Antibody Fv substitutions against a Rhodoblastus HPt domain-containing protein

The target was this sequence from an HPt domain-containing protein of Rhodoblastus: MSLAHDEQNRSAPSCPIDLVHLSRQTMGDRALEHEVLALFERQASHIGGKLTTLETGADHVVRADLAHKLKGSARAVGAFAVAKAAENYEHSARAGLMRAMDSRQLQEALAEALGALRELNG

The starting binder was an antibody Fv: VH: EVQLVESGGGLVQPGGSLRLSCAASGFTFSSYIIHWVRQAPGKGLEWVASINPSNGITSYADSVKGRFTISADTSKNTAYLQMNSLRAEDTAVYYCARDKVSSSRRRSSDRGMNYWGQGTLVTVSS VL: DIQMTQSPSSLSASVGDRVTITCRASQSDFSFLAWYQQKPGKAPKLLIYSATNLQSGVPSRFSGSRSGTDFTLTISSLQPEDFATYYCQQRSLNPIFTFGQGTKVEIK

Modelled complex:
Amino acid sequence: MSLAHDEQNRSAPSCPIDLVHLSRQTMGDRALEHEVLALFERQASHIGGKLTTLETGADHVVRADLAHKLKGSARAVGAFAVAKAAENYEHSARAGLMRAMDSRQLQEALAEALGALRELNG
Amino acid sequence: EVQLVESGGGLVQPGGSLRLSCAASGFTFSSYIIHWVRQAPGKGLEWVASINPSNGITSYADSVKGRFTISADTSKNTAYLQMNSLRAEDTAVYYCARDKVSSSRRRSSDRGMNYWGQGTLVTVSS
Amino acid sequence: DIQMTQSPSSLSASVGDRVTITCRASQSDFSFLAWYQQKPGKAPKLLIYSATNLQSGVPSRFSGSRSGTDFTLTISSLQPEDFATYYCQQRSLNPIFTFGQGTKVEIK
């Protein structure tokens, strides 16, 4: 695990939200960044909750579509760990599978991102 | 009083270049995103480019990427649009406009371009 | 890529009529909508921001509303000074600013 005091070393997935990406998306408009993150927090919480409720049934298309939406929203704001976990979840759901690892990884990525968002949004 | 004044328009040959200026007054120039929006004769509004002068971040419409460059000189309170490789379809009145609220403001719901200049005409014709 | 479909492209109306102009966005997440009025030979003027909020100095006969990806500008009782072209405009992330095609409101 290489750690140097340098901006290049921030490529590690320890940051749930890529703030450089978000700044590009908003042209550094801090009010817009704040609003976009609040919208993402609400959507991610809603989708995460629905996915937990739906994992017991044969609703694999609904789960895949929700994961697909979360993937797109996460990529837009720079929540790339959530986006990757949602992509894996989507692929399994479309194949008719409910893999515990995919569900666990998505729940963990969501928890980490939402925790960071609460700190950023105050 | 917030004012935006465009200048630098004129007649230019296809393939030519022109630089437009947007002189700003009455507000803290570096705190607001500035836009260029154009309107071809008898046509609708088309966004061209934007800049946040506080950080230099820019964005461009696909139709002008690689040909146009937006810039800002905060010491002169002026935004510029450098237009290269001009084409007939670039013929338009060019407006500069300012965002309604400061890009550093914490309140989030107020979006729109609420201050506009009077425009400067660019004609690209042989 | 955000696409804005504005309708109608033109309409004819009389003073006192209720006028409704519609914009439909192809996407709704992380996007923000405004309405503008433009008179011939003049720069556009902001009327409505954030879909529903009236800009300072704009008469109260103008209002904006939203239902999902459908946005509406309403003029409750058309006045002679309201004959103009109206544009919606949406800002999205990556950032893109997209104007609708415009609606010309003409004297009947």

HC and LC mark the binder's heavy and light chains, and numbering runs sequentially along each chain. Both structures and outcomes were computed: each effect was judged from a predicted interface, and nothing was measured in a lab.

The site centred on a target loop, Met27 to Asp29, and the helices around it. In the starting model, HC Ile33, Ser50 and Ile57 and LC Pro95 surrounded target Met27, while CDR-H3 ran along target Asp29, Arg30 and Ala31. The light chain covered a largely hydrophobic helical surface that included target Leu32, Val36, Leu39 and Ala76.

The first step, LC Phe30→Val in CDR-L1, was expected to hurt. The phenylalanine had rested against target Val36, Leu39, Phe40, Ser73, Ala76 and Val77, whereas valine made no lasting contact. Valine is hydrophobic too, but was probably too short to span this patch between helices. The starting design was retained.

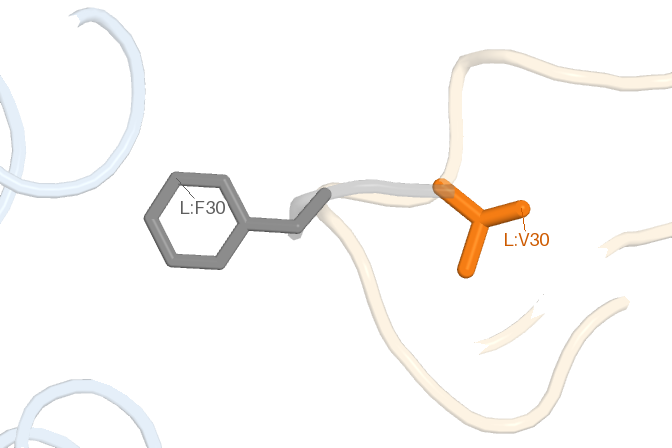
LC Phe30→Val, with the old binder laid onto the new pose, the old side chain gray and the new one orange; target residues, blue in other close-ups, are too distant to be drawn. These views use one predicted model apiece and draw its polar contacts as dashes; the description keeps to bonds found in a majority of the models.

HC Ser104→Asp in CDR-H3 was expected to help, and it gave the best design so far. Serine had only grazed target Arg30, and aspartate grazed Arg30 and Ala31. The larger change was next door, where HC Val101 and Ser102 took over from HC Ser103 in holding target Asp29 and the Arg30 backbone. A close approach of like charges between HC Asp99 and target Asp29 also disappeared, so the benefit may have come from reseating the loop.

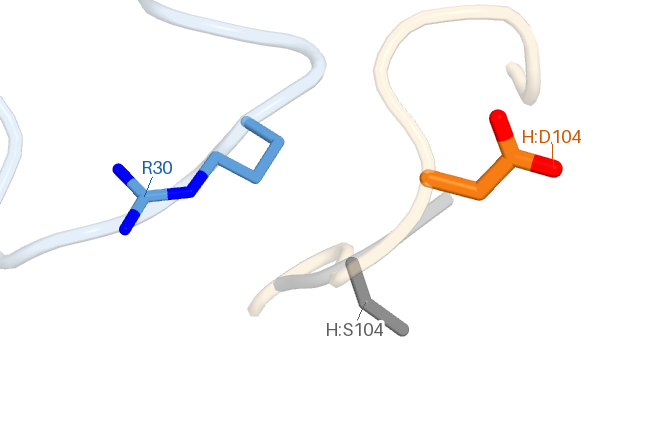
HC Ser104→Asp beside target Arg30.

On that background, HC Val101→Pro/HC Arg111→Tyr/LC Asp29→Thr was expected to hurt and was dropped. In CDR-H3, proline lost valine's contact with target Asp29. HC Arg111 had lain against target Leu32 and formed a salt bridge with Glu35, and the uncharged tyrosine did neither. In CDR-L1, threonine merely brushed target Ser73, where aspartate had hydrogen-bonded to Gln43 and Ser73 and paired with Lys69. Any of these losses could have contributed.

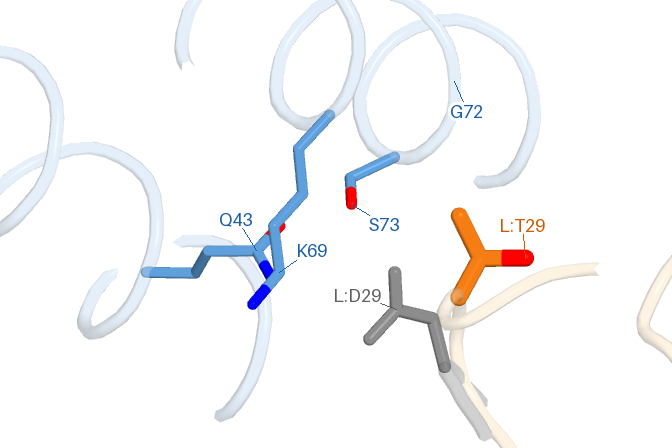
LC Asp29→Thr with target Gln43, Lys69, Gly72 and Ser73.

The next step, HC Ser103→Thr/LC Phe32→Trp/LC Asn94→Pro, was expected to help, and all three were carried forward. In CDR-L1, tryptophan kept the contacts with target Leu32, Glu35 and Val36, gave up Leu39, and added a hydrogen bond to Glu35, which an indole can donate and a phenyl ring cannot. HC Thr103 engaged target Asp29 and the Arg30 backbone in place of HC Val101 and Ser102. In CDR-L3, proline lost a backbone hydrogen bond to target Gln25. The gain could only be assigned to the set.

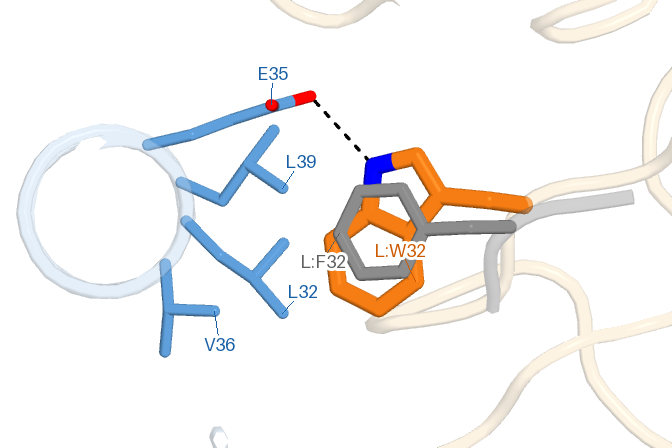
LC Phe32→Trp with target Leu32, Glu35, Val36 and Leu39.

Together, HC Arg106→Glu/LC Phe30→Ile/LC Leu93→Phe were expected to hurt badly, and none was kept. The glutamate in CDR-H3 formed a salt bridge with target Arg30, and the phenylalanine in CDR-L3 added target Thr26, Ala76 and Val77 to leucine's contacts. Isoleucine, however, lost the whole patch that LC Phe30 had covered. The earlier valine result made that loss a likely contributor, though it was not isolated here.

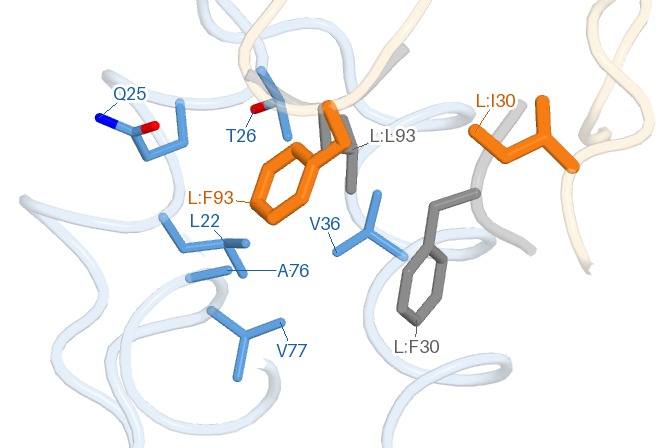
LC Phe30→Ile/LC Leu93→Phe with target Leu22, Gln25, Thr26, Val36, Ala76 and Val77, the old binder laid onto the new pose.

In CDR-H2, HC Ser59→Met was expected to hurt, so serine stayed. Methionine settled against target Met27, which serine had scarcely reached. Added hydrophobic contact would ordinarily look favorable, and the contacts did not explain the result.

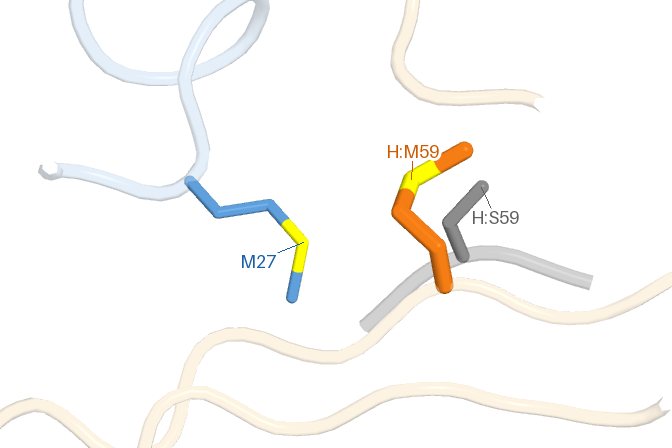
HC Ser59→Met beside target Met27.

HC Ser108→Pro in CDR-H3 was expected to help and joined the best design so far. Serine had skimmed target Ala31 and Glu35, and proline skimmed only Ala31. Elsewhere, HC Val101 and Ser102 regained their hold on target Asp29 and the Arg30 backbone, while HC Thr103 left target Asp29 and HC Asn55 lost its hydrogen bond to the target Met27 backbone. Proline restricts the backbone, so it may have favored a loop shape that suited this site.

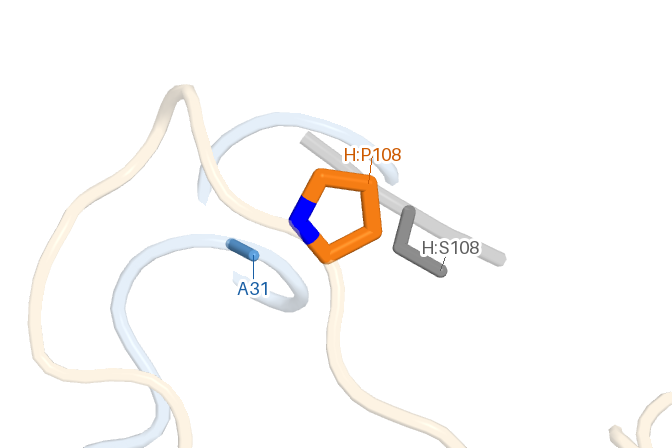
HC Ser108→Pro beside target Ala31.

A step in CDR-L3, LC Pro95→Leu, was expected to hurt and was set aside. Proline had sat against target Gln25 and Met27. Leucine reached target Thr26, Met27 and Leu32 and made a backbone hydrogen bond with Gln25, but HC Val101 and Ser102 lost their contacts with target Asp29 and Arg30. The local gains may have come at the cost of the fit along CDR-H3.

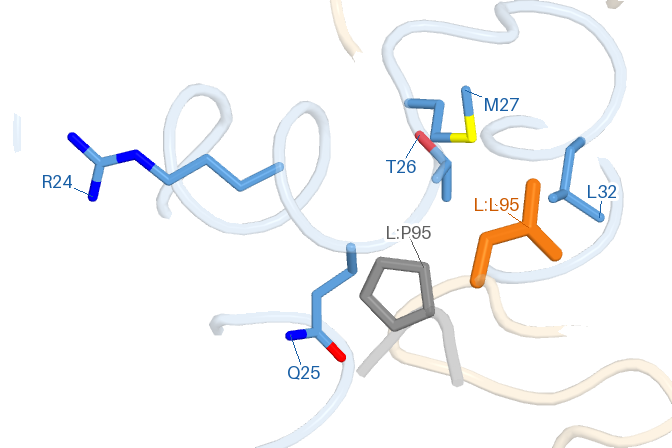
LC Pro95→Leu with target Arg24, Gln25, Thr26, Met27 and Leu32.

At the same position, LC Pro95→Phe was expected to hurt a great deal, and proline again stayed. Phenylalanine contacted target Gln25, Thr26, Met27 and Leu32, while LC Phe97 lost its contact with target Met27. Both replacements touched more of the target and fared worse, suggesting that proline's compactness or rigidity mattered more than reach.

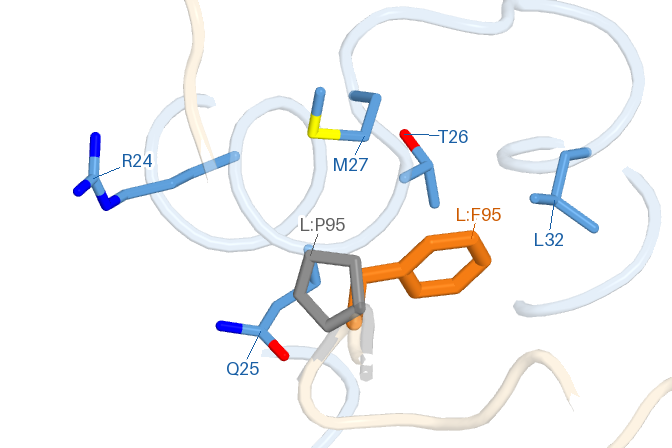
LC Pro95→Phe with target Arg24, Gln25, Thr26, Met27 and Leu32.

LC Asp29→Asn was expected to make little difference and was not adopted. The neutral amide lost the salt bridge with target Lys69, kept the hydrogen bond to Gln43 and added one to Ser73. The charge seemed dispensable when a similarly sized side chain could still make hydrogen bonds.

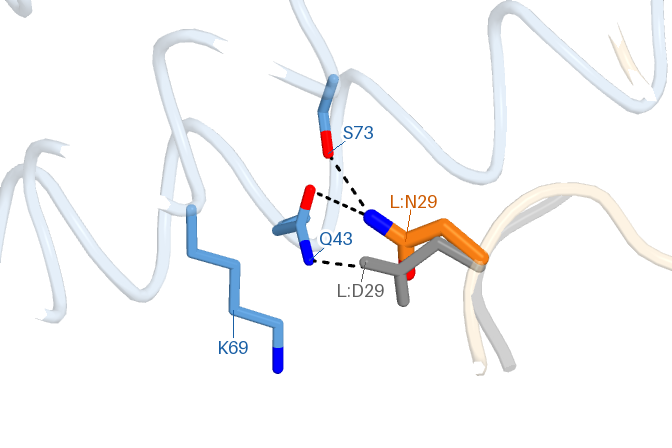
LC Asp29→Asn with target Gln43, Lys69 and Ser73.

The substitution HC Ser50→Asn in CDR-H2 was expected to hurt severely and was discarded. Both side chains lay against target Met27, but with asparagine the contacts of HC Val101 and Ser102 with target Asp29 and Arg30 vanished. New hydrogen bonds from HC Asn55 and Ser109 did not make up the difference. There may have been too little room beside the methionine for a larger polar group.

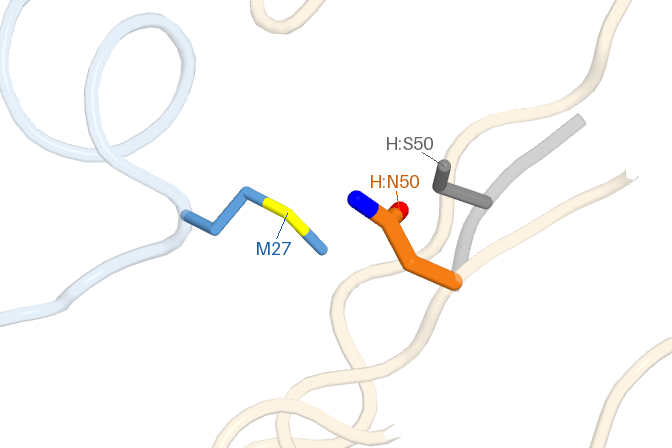
HC Ser50→Asn beside target Met27.

Next came HC Asn52→Ser/HC Arg105→His/LC Phe30→Leu, which was expected to hurt greatly and was not kept. Serine preserved the CDR-H2 hydrogen bond to the target Met27 backbone. In CDR-H3, histidine stayed against target Arg30 and His34 but lost arginine's hydrogen bonds to His34 and to the backbone of Asn121 and Gly122, at the target's C-terminal end. Leucine only brushed target Val36 and Leu39, so, like valine and isoleucine, it failed to cover the patch under LC Phe30. The separate costs were not resolved.

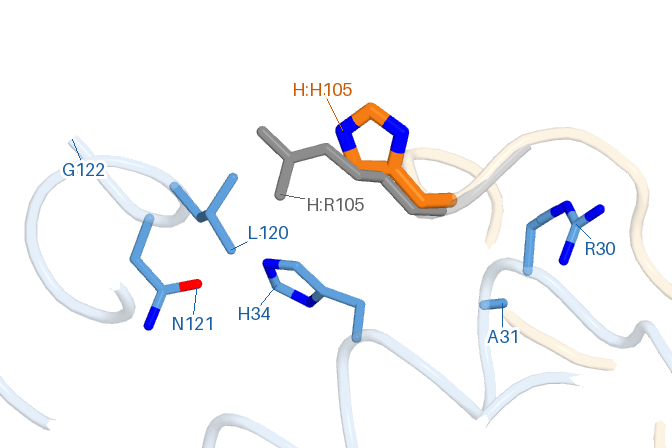
HC Arg105→His with target Arg30, Ala31, His34, Leu120, Asn121 and Gly122.

The combination HC Asn55→Leu/LC Asp29→Gln/LC Pro95→His was expected to hurt badly and was dropped. HC position 55, in CDR-H2, was peripheral with either side chain. Glutamine traded target Gln43 and Lys69 for Ser73, and histidine found no stable contact in place of proline's. HC Ser50 and LC Phe97 also came away from target Met27. A loosened pocket around that methionine would fit the other LC Pro95 results, although the other two substitutions could have shared the blame.

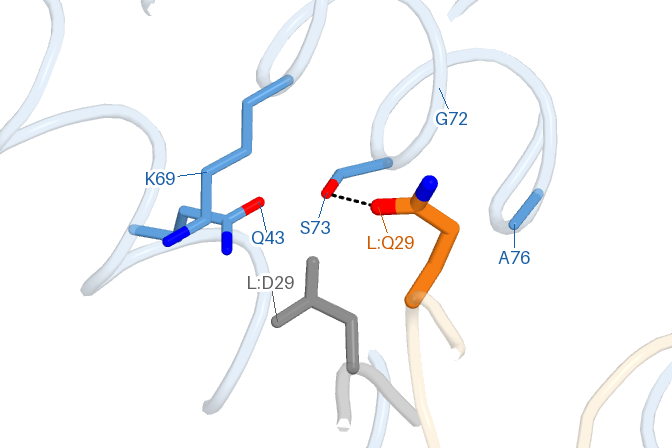
LC Asp29→Gln with target Gln43, Lys69, Gly72, Ser73 and Ala76.

HC Ile33→Phe/HC Ile57→Pro/HC Arg105→Ser, one substitution in each heavy-chain CDR, was expected to hurt severely and was discarded. Both isoleucines had flanked target Met27, with HC Ile57 also touching target Arg24, and the arginine had linked target His34 to the C-terminal end. The variant could not be placed reliably on the target, so there were no new contacts to interpret.

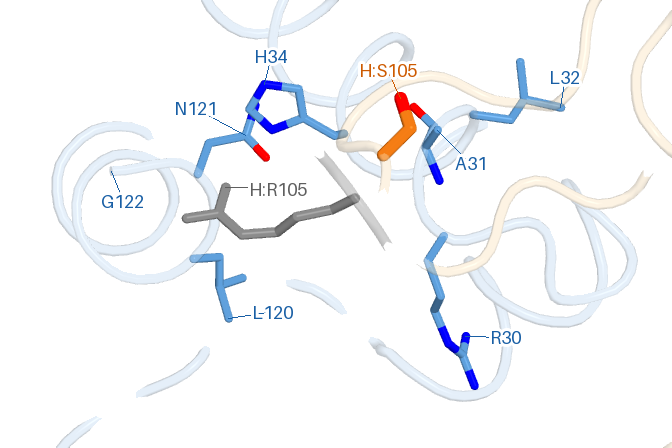
HC Arg105→Ser, with the variant laid onto the earlier design's pose, near target Arg30, Ala31, Leu32, His34 and Leu120 to Gly122.

In CDR-H2, HC Ile51→Gly was expected to leave things about the same, and isoleucine stayed. Either residue made only glancing contact with target Met27, so this side chain probably contributed little to the interface.

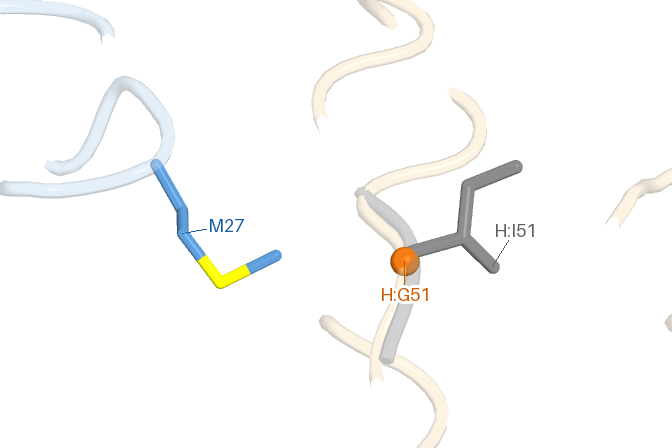
HC Ile51→Gly beside target Met27.

Within CDR-H3, HC Ser102→Leu/HC Arg107→Asn/HC Arg111→Ser was expected to hurt and was not adopted. Leucine lost serine's backbone hydrogen bonds with target Asp29 and Arg30, along with its contact with Ala31. HC Ser111 reached neither target Leu32 nor Glu35, while HC position 107 only exchanged one faint contact for another. The losses at HC positions 102 and 111 were plausible causes, but neither was tested alone.

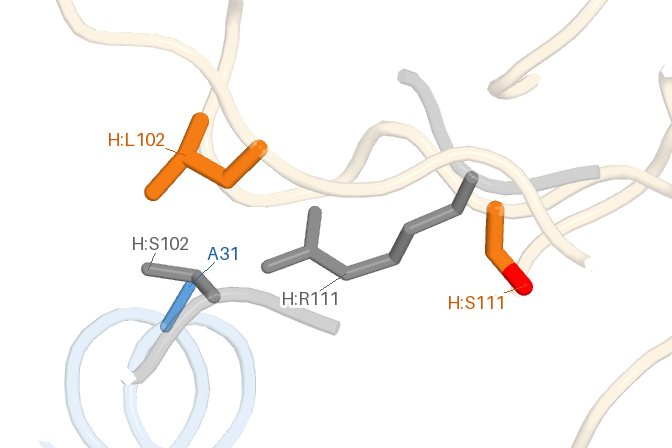
HC Ser102→Leu/HC Arg111→Ser with target Ala31, the old binder laid onto the new pose.

The best design overall carried HC Ser103→Thr/HC Ser104→Asp/HC Ser108→Pro/LC Phe32→Trp/LC Asn94→Pro. It was predicted to be far better than the start, and its interface was modelled with confidence.

Its sequence was: VH: EVQLVESGGGLVQPGGSLRLSCAASGFTFSSYIIHWVRQAPGKGLEWVASINPSNGITSYADSVKGRFTISADTSKNTAYLQMNSLRAEDTAVYYCARDKVSTDRRRPSDRGMNYWGQGTLVTVSS VL: DIQMTQSPSSLSASVGDRVTITCRASQSDFSWLAWYQQKPGKAPKLLIYSATNLQSGVPSRFSGSRSGTDFTLTISSLQPEDFATYYCQQRSLPPIFTFGQGTKVEIK

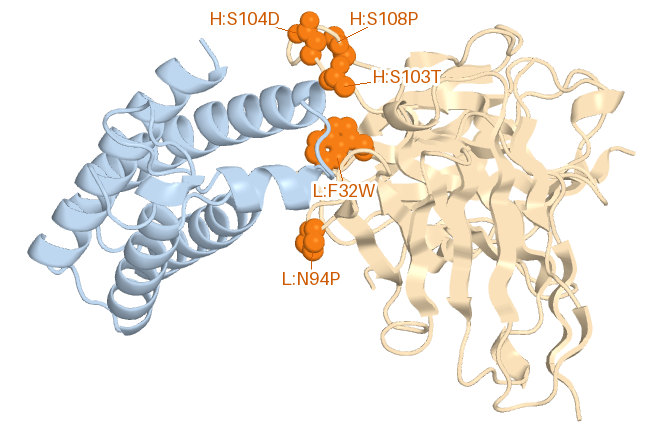
The whole final complex, with the target pale blue, the binder pale orange and the side chains that differ from the start shown as orange spheres.

For this target, the predictions favored an aromatic ring on the hydrophobic helical surface. LC Phe30 covered the patch around target Val36, Phe40 and Val77, and no aliphatic replacement tried did the same. Beside it, LC Trp32 combined packing with a hydrogen bond to target Glu35, though it was only tested in combination. Around target Met27, they favored a snug pocket of hydrophobic HC Ile33, HC Ile57 and LC Phe97, small HC Ser50 and compact LC Pro95, with HC Asn52 and LC Arg91 hydrogen-bonding to the target backbone.

In CDR-H3, the predictions favored HC Asp104 and Pro108, which hardly met the target but appeared to position the loop along target Asp29 and Arg30. The best design also kept long, basic side chains at HC Arg105, for target His34 and the C-terminal end, and at HC Arg111, for target Glu35. LC position 29 accepted either aspartate or asparagine. The changes to avoid were removing the LC Phe30 ring and adding bulk around target Met27 at HC position 50, HC position 59 or LC position 95, even where the larger side chain made more contact.